# An antibody interface on a cupin domain

The target was a cupin domain protein from Pseudomonadota. Its binding site spanned strands and loops, combining aromatic side chains, a glycine-containing stretch and many charged residues.

Target sequence: MPFIDLDEVCEEFVTPKHSTAFGRLVTGEQVELGVLRYKKGEGAEPHQHPHEQIFLVLSGVVRATLGGEVRDLHKGQVMHVPPNLLHGIRILEDAEVISAKGIVDGVGHRI

Starting antibody Fv: VH: EVQLVQSGAEVKKPGASVKVSCKASGYTFLLYAIYWVRQAPGQGLEWIGEIDPLNGDTNFNEKFKSRATLTVDTSTSTAYLELSSLRSEDTAVYYCARDFLLYYWGQGTLVTVSS VL: DIQMTQSPSSLSASVGDRVTITCKASQNINYYLAWFQQKPGKAPKGLIRSASILLSGVPSRFSGSGSGTDFTLTISSLQPEDFATYYCQQYYDDPLTFGQGTKVEIK

The predicted pose of the binder on its target:
Amino acid sequence: MPFIDLDEVCEEFVTPKHSTAFGRLVTGEQVELGVLRYKKGEGAEPHQHPHEQIFLVLSGVVRATLGGEVRDLHKGQVMHVPPNLLHGIRILEDAEVISAKGIVDGVGHRI
Amino acid sequence: EVQLVQSGAEVKKPGASVKVSCKASGYTFLLYAIYWVRQAPGQGLEWIGEIDPLNGDTNFNEKFKSRATLTVDTSTSTAYLELSSLRSEDTAVYYCARDFLLYYWGQGTLVTVSS
Amino acid sequence: DIQMTQSPSSLSASVGDRVTITCKASQNINYYLAWFQQKPGKAPKGLIRSASILLSGVPSRFSGSGSGTDFTLTISSLQPEDFATYYCQQYYDDPLTFGQGTKVEIK
């Protein structure tokens, strides 16, 4: 369906192997958009994947590791994760984020 | 391998202070909070507080806030719990653990408070 | 503070039994609940996070369910190494709080 209302999309744990992210996914053919939420203290263990990912903070505070660098991301700030680069996050204040992730072999966030 | 190694058992008198160390290895120390939890003999688990090693920010269970101090030494990847004005009911095993997922716990430190 | 109440406080079971432990929160905690296993003289070991997500290395006989205020840990076929005390813990709001524990003993 080309027009999607997120209120009609079920929430799920999107990457339970590596991450506590919970939210709604819109899966296209080449990209996947996630609207995800995290509680303070949640996050994603450092990991890597072939998927390019762009991670935008809508609210809260997210501590990001990208390669060897650590930054605290606030509303409106973005982390660009190139393919295969080690990255992780820890939530410092309850957060809502948008995650855009490439699809590789038919899989986006659900790795 | 992620490891949290705690200092040895302590025996203290009422009114004294104790300082328990928790040395972390096998991960990026600054990325994850250190949690402190205690367990009195035959009792359940009680959260004391947490410290963010990057900026030193702390958050405490109100029960302990006036007597507990949490610190880190980032150069040695070590966290510390100091508990002052000890009472006999503070006799417990004290644990450090890494962050909310709590996959990784220290081995525990027995603190005994008796005259 | 959010109080966590476990039932039962203890139970006796045989190897192969299905064991169910419940945990009730004093207010809605959504899915922000973890389960831990603790053996005598050992640190707690995480089993489940987010009410239902098994942690890495945890056997598939463990499962968690529930949301809101009522949560369940299930061991589908009890093994000798599963005799331990089990704790639930909420992480919805500070202070973090634990249930009082459920001791699972050999019958």

Binder residues carry H: for the heavy chain or L: for the light chain, and target residues have no prefix. Numbering is sequential along each chain and follows no antibody scheme. Each variant was built on, and compared with, the best design so far, called the reference. All structures and binding effects were computed rather than measured, and could be mistaken.

## The CDR loops around Glu42, Arg63 and Arg37

Against the target, the H:F100K variant was predicted to perform far worse than the starting design. In CDR-H3, H:Phe100 had rested against Thr20, Gly41 and Glu42. Glycine leaves the backbone exposed, and a flat ring can cover such a surface in a way that a flexible, charged lysine probably could not. The variant had no reliably modelled placement, so its new contacts were unknown.

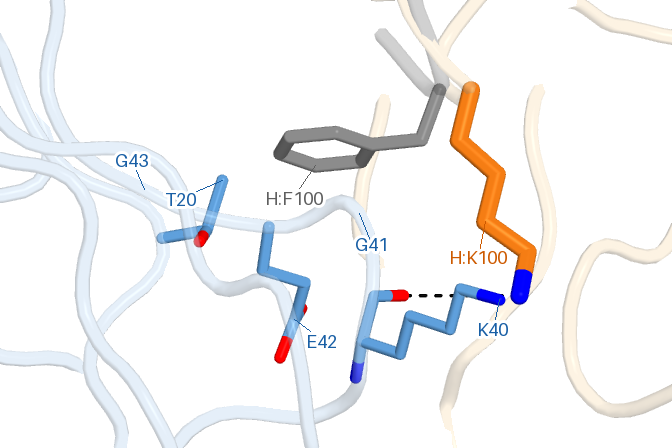
H:F100K beside Thr20, Gly41 and Glu42, with the old side chain gray, the new one orange and target residues blue. Dashes in these pictures mark polar contacts in a single prediction; the text goes by what most predictions agree on, which may be fewer bonds.

What H:L31R and L:D94G together produced was much weaker predicted binding. H:Leu31 in CDR-H1 had lain against Arg63 and Thr65, with a backbone hydrogen bond to Arg90, while L:Asp94 in CDR-L3 had grazed Lys40. No trustworthy complex emerged. Placing an arginine among target arginines may have caused repulsion, but removing an acid near Lys40 could also have contributed.

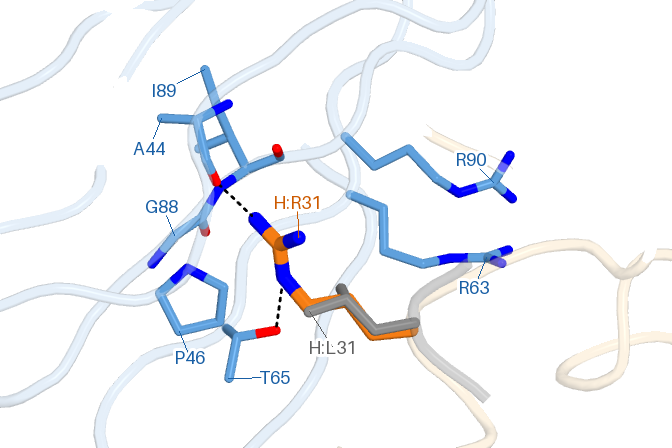
H:L31R near target Arg63, Thr65 and Arg90.

With L:N30W, affinity for the target was expected to decrease. L:Asn30 in CDR-L1 had made only marginal contact with Arg37. Tryptophan can stack against arginine, but the modelled arrangement was too uncertain to show any such pairing. The large ring was perhaps a poor match for this polar edge.

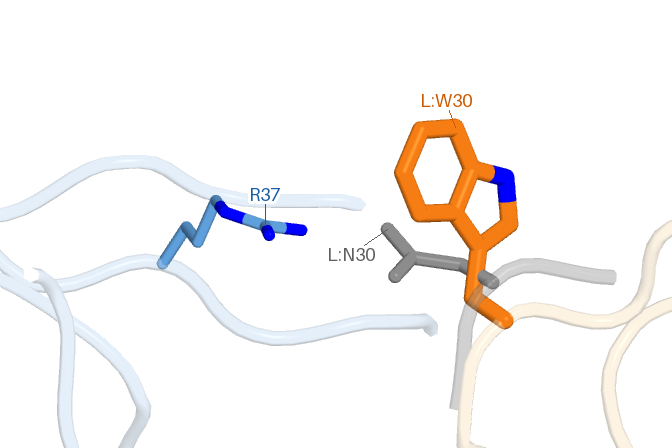
L:N30W beside target Arg37.

In the model, H:L31E appeared to leave the antibody worse at binding. An acid might seem a natural partner for Arg63 and Arg90, yet the variant could not be positioned with confidence. Since variants with either charge here had lost ground, leucine's nonpolar contact with Thr65 and the Arg63 side chain was plausibly what mattered.

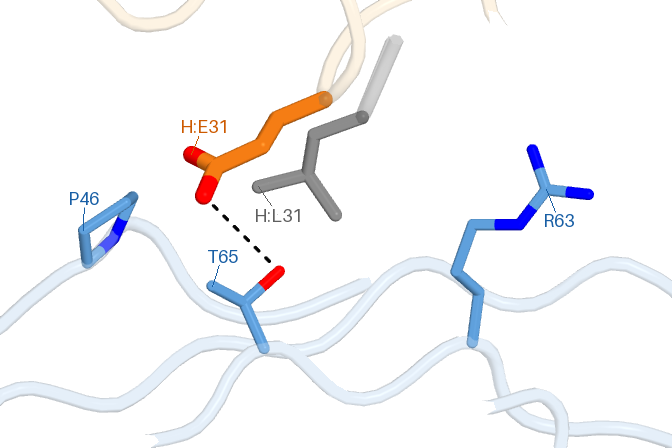
H:L31E near target Pro46, Arg63 and Thr65.

Computationally, the binder carrying H:F100I bound less favorably than the reference. Isoleucine preserved hydrophobicity but replaced the ring lying over Thr20, Gly41 and Glu42 with a shorter, branched group. Although no dependable structure was available, this and the lysine result suggested that the position needed phenylalanine's shape as well as its nonpolar character.

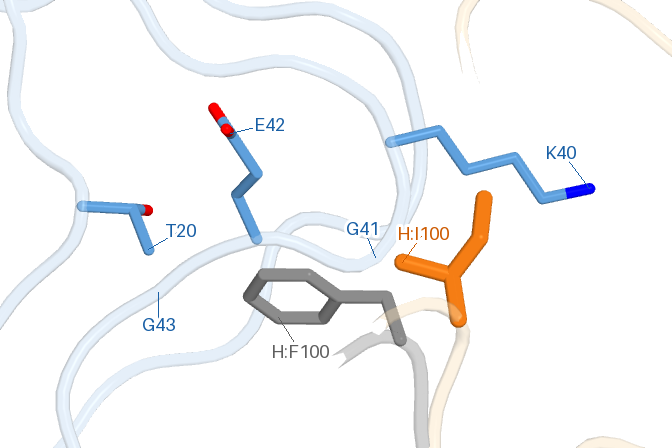
H:F100I with target Thr20 and the stretch from Lys40 to Gly43.

## The light chain along the Phe13 loop

Of the reference and the L:R49G variant, the better predicted binder was the reference, by a wide margin. Although a framework residue, L:Arg49 had hydrogen-bonded to the backbone of Pro16 and Ser19 and leaned on Thr20. Arginine is well suited to reaching backbone carbonyls, whereas glycine has no side chain to offer. The variant's placement was unresolved, consistent with the loss of an anchor.

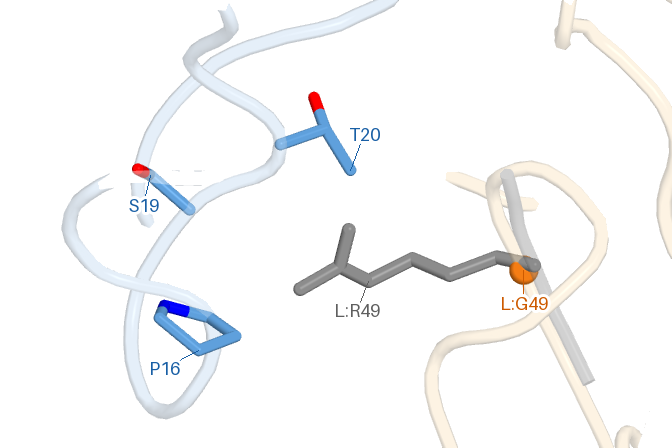
L:R49G beside target Pro16, Ser19 and Thr20.

Against the target, the L:Y31H variant performed better in the prediction and became the reference. Histidine at this CDR-L1 position kept tyrosine's contacts with Phe13 and Phe22. Elsewhere, H:Leu31 gained contact with Val70, and H:Tyr32 lost its packing against Glu45. The smaller ring may have let the antibody settle differently, but the contacts did not clearly explain the gain.

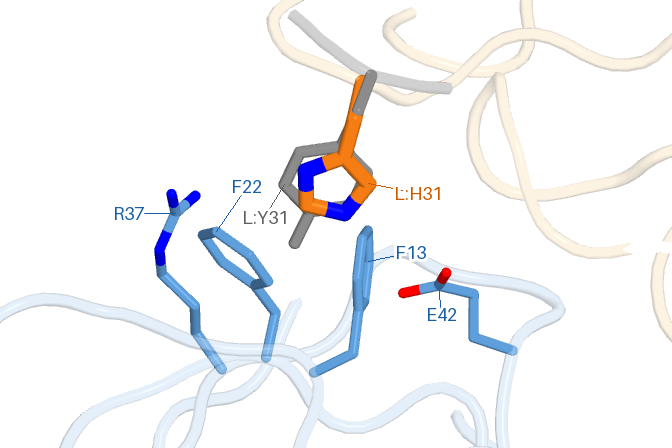
L:Y31H with target Phe13, Phe22, Arg37 and Glu42.

## CDR-H3 and the Glu42 strand

H:L101D produced weaker predicted binding. In the reference, H:Leu101 had only brushed Thr20, Gly41 and Glu42. Aspartate stayed loosely near Thr20 and Gly41, and L:Tyr91 gained a hydrogen bond to Glu42. A carboxylate near an acidic target residue, with no positive partner on the target, probably cost more than that bond returned.

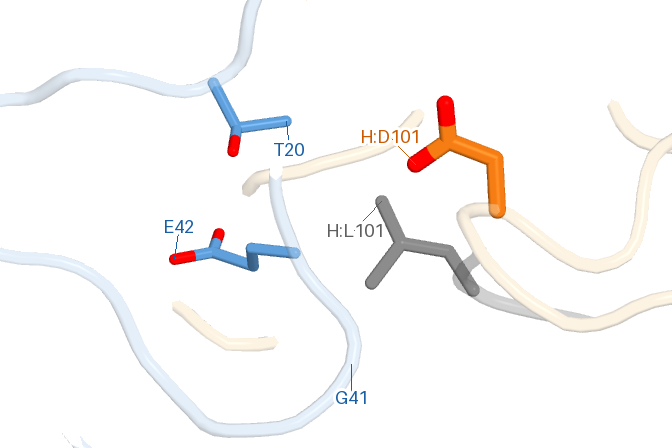
H:L101D near target Thr20, Gly41 and Glu42.

With H:F100Y and L:Y91L together, affinity was expected to fall. The new tyrosine hydrogen-bonded to the Gly43 backbone but lacked phenylalanine's packing against Gly41 and Glu45. In CDR-L3, L:Tyr91 had rested on Glu42, whereas leucine found no lasting contact. L:Tyr32 also gained a hydrogen bond to Glu42. Lost packing seemed to outweigh the added bonds, though neither substitution could be blamed alone.

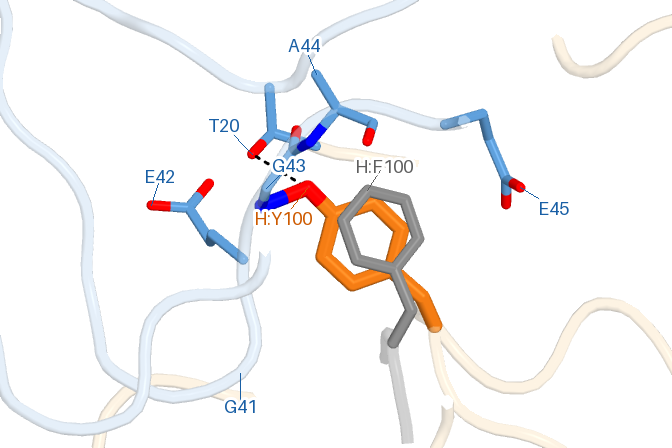
H:F100Y with target Thr20 and the stretch from Gly41 to Glu45.

## The light chain at Arg37 and Lys39

In the model, L:N30E with L:Y32W left the antibody better at binding, and both were carried forward. Where asparagine had hardly reached Arg37, L:Glu30 formed a salt bridge, despite lying near the like-charged Glu11. L:Trp32 kept tyrosine's packing against Lys39 and exchanged packing on Glu42 for a hydrogen bond. Charge pairing could explain why glutamate was accommodated at L:30 when tryptophan was not, but the gain belonged to the two CDR-L1 substitutions jointly.

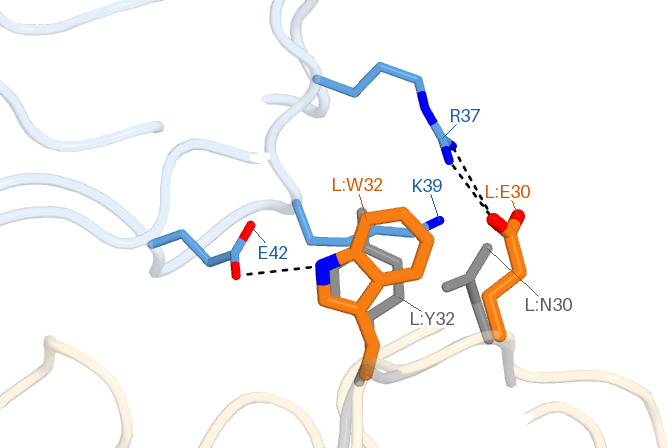
L:N30E and L:Y32W beside target Arg37, Lys39 and Glu42.

Computationally, the binder carrying L:Y92D bound more favorably than the reference and replaced it. L:Tyr92 in CDR-L3 had packed against Lys39 and made a backbone hydrogen bond to it. Aspartate preserved that bond and formed a salt bridge with the lysine, while L:Ile53 picked up contact with Pro16. Pairing with the charge of Lys39 was apparently worth more here than laying a ring against it.

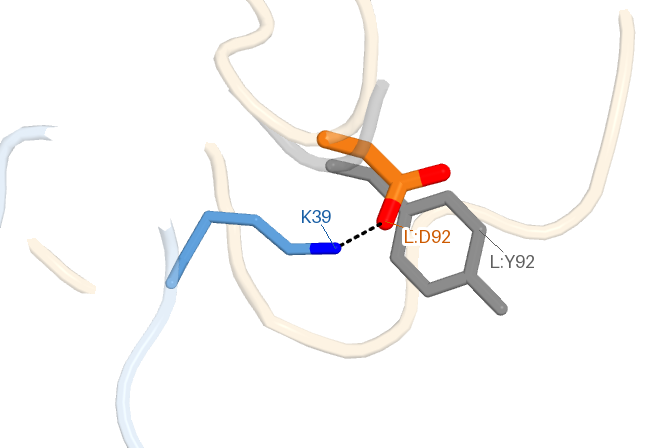
L:Y92D beside target Lys39.

## The heavy chain at Arg63 and Arg90

Between the reference and the variant combining H:L30D with H:D99R, the better predicted binder was the reference. Position H:30 in CDR-H1 only skimmed Arg63, whether leucine or aspartate. In CDR-H3, H:Asp99 had packed against Arg90 in a salt bridge, while arginine held no consistent target contact. H:Leu101 gained contact with Glu45, but the hydrogen bond from H:Tyr32 to Glu45 disappeared, as did packing of H:Phe100 on Thr20 and L:Ile53 on Pro16. The broken salt bridge was a likely cause, though this pair did not isolate it.

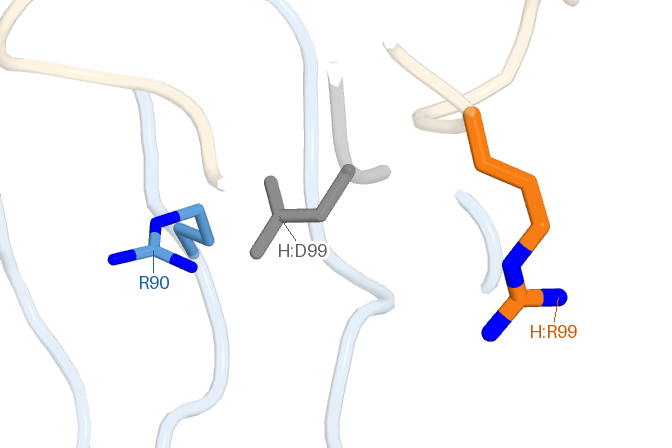
H:D99R near target Arg90.

## CDR-L2 and CDR-H3 around Thr20

Against the target, the L:S50R variant was predicted to perform far worse than the reference. L:Ser50 in CDR-L2 had sat against Phe13. Arginine kept that contact, reached Phe22, hydrogen-bonded to the backbone of Thr20 and Arg37, and formed a salt bridge with Glu42. However, L:His31 lost Phe13 and L:Ile53 lost Pro16. The long side chain probably crowded its neighbors and was costly to strip of water, penalties that new contacts need not repay.

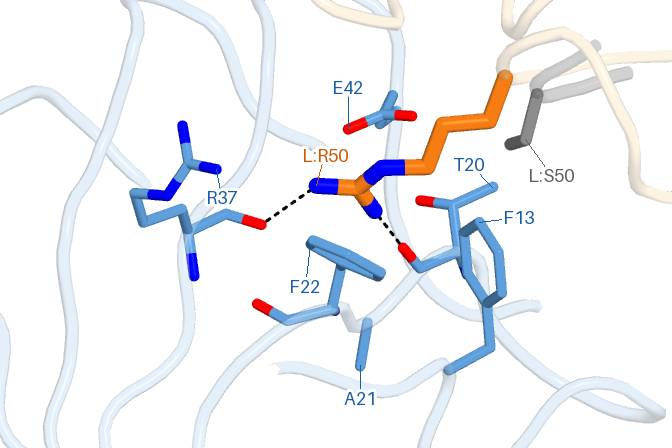
L:S50R among target Phe13, Thr20, Phe22, Arg37 and Glu42.

What H:L101D produced on the updated reference was again weaker predicted binding. This time leucine had been packed against Thr20, and aspartate made only glancing contact with Gly41 and Glu42. The same outcome in two backgrounds strengthened the inference that this spot suited a nonpolar side chain better than an acid.

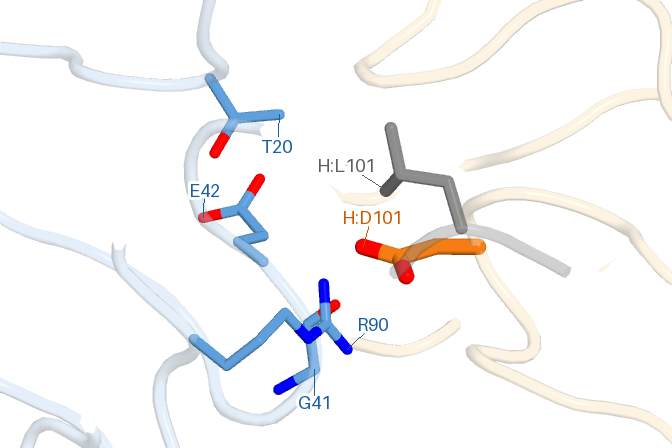
H:L101D with target Thr20, Gly41, Glu42 and Arg90.

## Heavy-chain acids facing Arg90 and Lys40

With H:D99R alone, affinity was expected to decrease. Arginine lay against Gly41, and the salt bridge to Arg90 was gone. H:Leu31 gained a backbone hydrogen bond to Arg90 and H:Leu101 met Glu45, but H:Phe100 lost Thr20. The charge reversal was thus unfavorable without H:L30D, probably because it removed the acidic partner of Arg90.

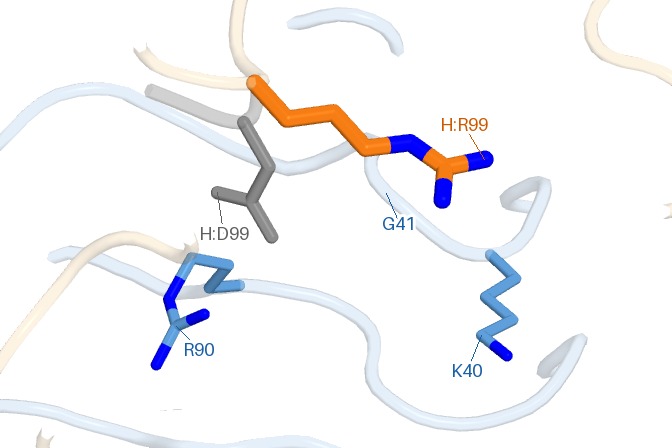
H:D99R among target Lys40, Gly41 and Arg90.

In the model, H:E50Q appeared to leave the antibody no better or worse at binding, and the reference was kept. H:Glu50 in CDR-H2 had formed a salt bridge with Lys40, which glutamine scarcely touched, and L:Ile53 lost contact with Pro16. This bridge seemed to contribute little, perhaps because water competed well for its charges.

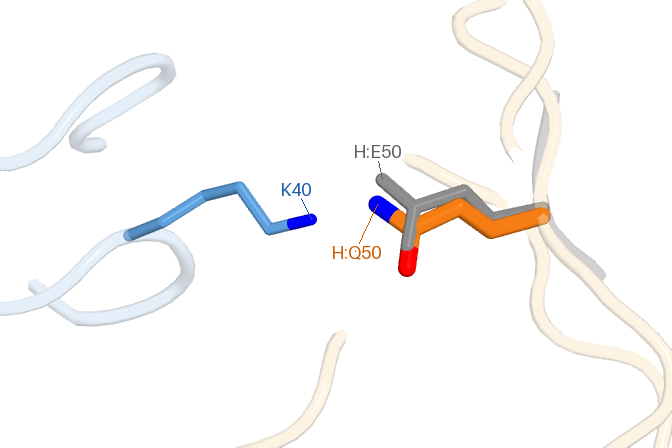
H:E50Q beside target Lys40.

## The interface as a whole

The best design carried L:N30E, L:Y31H, L:Y32W and L:Y92D, with the heavy chain unchanged. It was predicted to bind far better than the starting design, and its interface was modelled with confidence.

Final sequence: VH: EVQLVQSGAEVKKPGASVKVSCKASGYTFLLYAIYWVRQAPGQGLEWIGEIDPLNGDTNFNEKFKSRATLTVDTSTSTAYLELSSLRSEDTAVYYCARDFLLYYWGQGTLVTVSS VL: DIQMTQSPSSLSASVGDRVTITCKASQNIEHWLAWFQQKPGKAPKGLIRSASILLSGVPSRFSGSGSGTDFTLTISSLQPEDFATYYCQQYDDDPLTFGQGTKVEIK

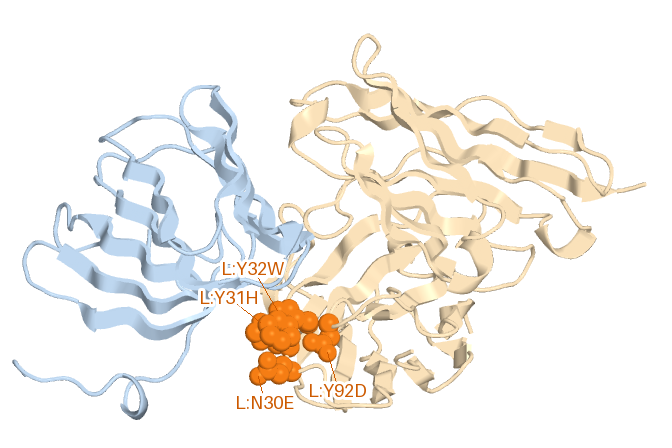
The final complex, with the target pale blue, the binder pale orange and side chains that differ from the start as orange spheres.

The predictions favored acids facing particular basic residues of the target: H:Asp99 at Arg90, L:Asp92 at Lys39, and L:Glu30 at Arg37, the last introduced only together with L:Trp32. The bridge from H:Glu50 to Lys40 appeared dispensable.

They also favored phenylalanine at H:100 over Thr20 and the Glu42 strand, leucine at H:31 and H:101, histidine at L:31 against Phe13 and Phe22, and arginine at L:49 to hold the loop backbone. Keeping L:Tyr91 against Glu42 seemed prudent, although it was never changed alone.

They disfavored charge at H:31 or H:100, an acid at H:101, arginine at H:99, tryptophan at L:30, and arginine in place of the small serine at L:50. Overall, the predictions favored matching the target's positive charges while preserving the packing around Phe13, Thr20 and Glu42.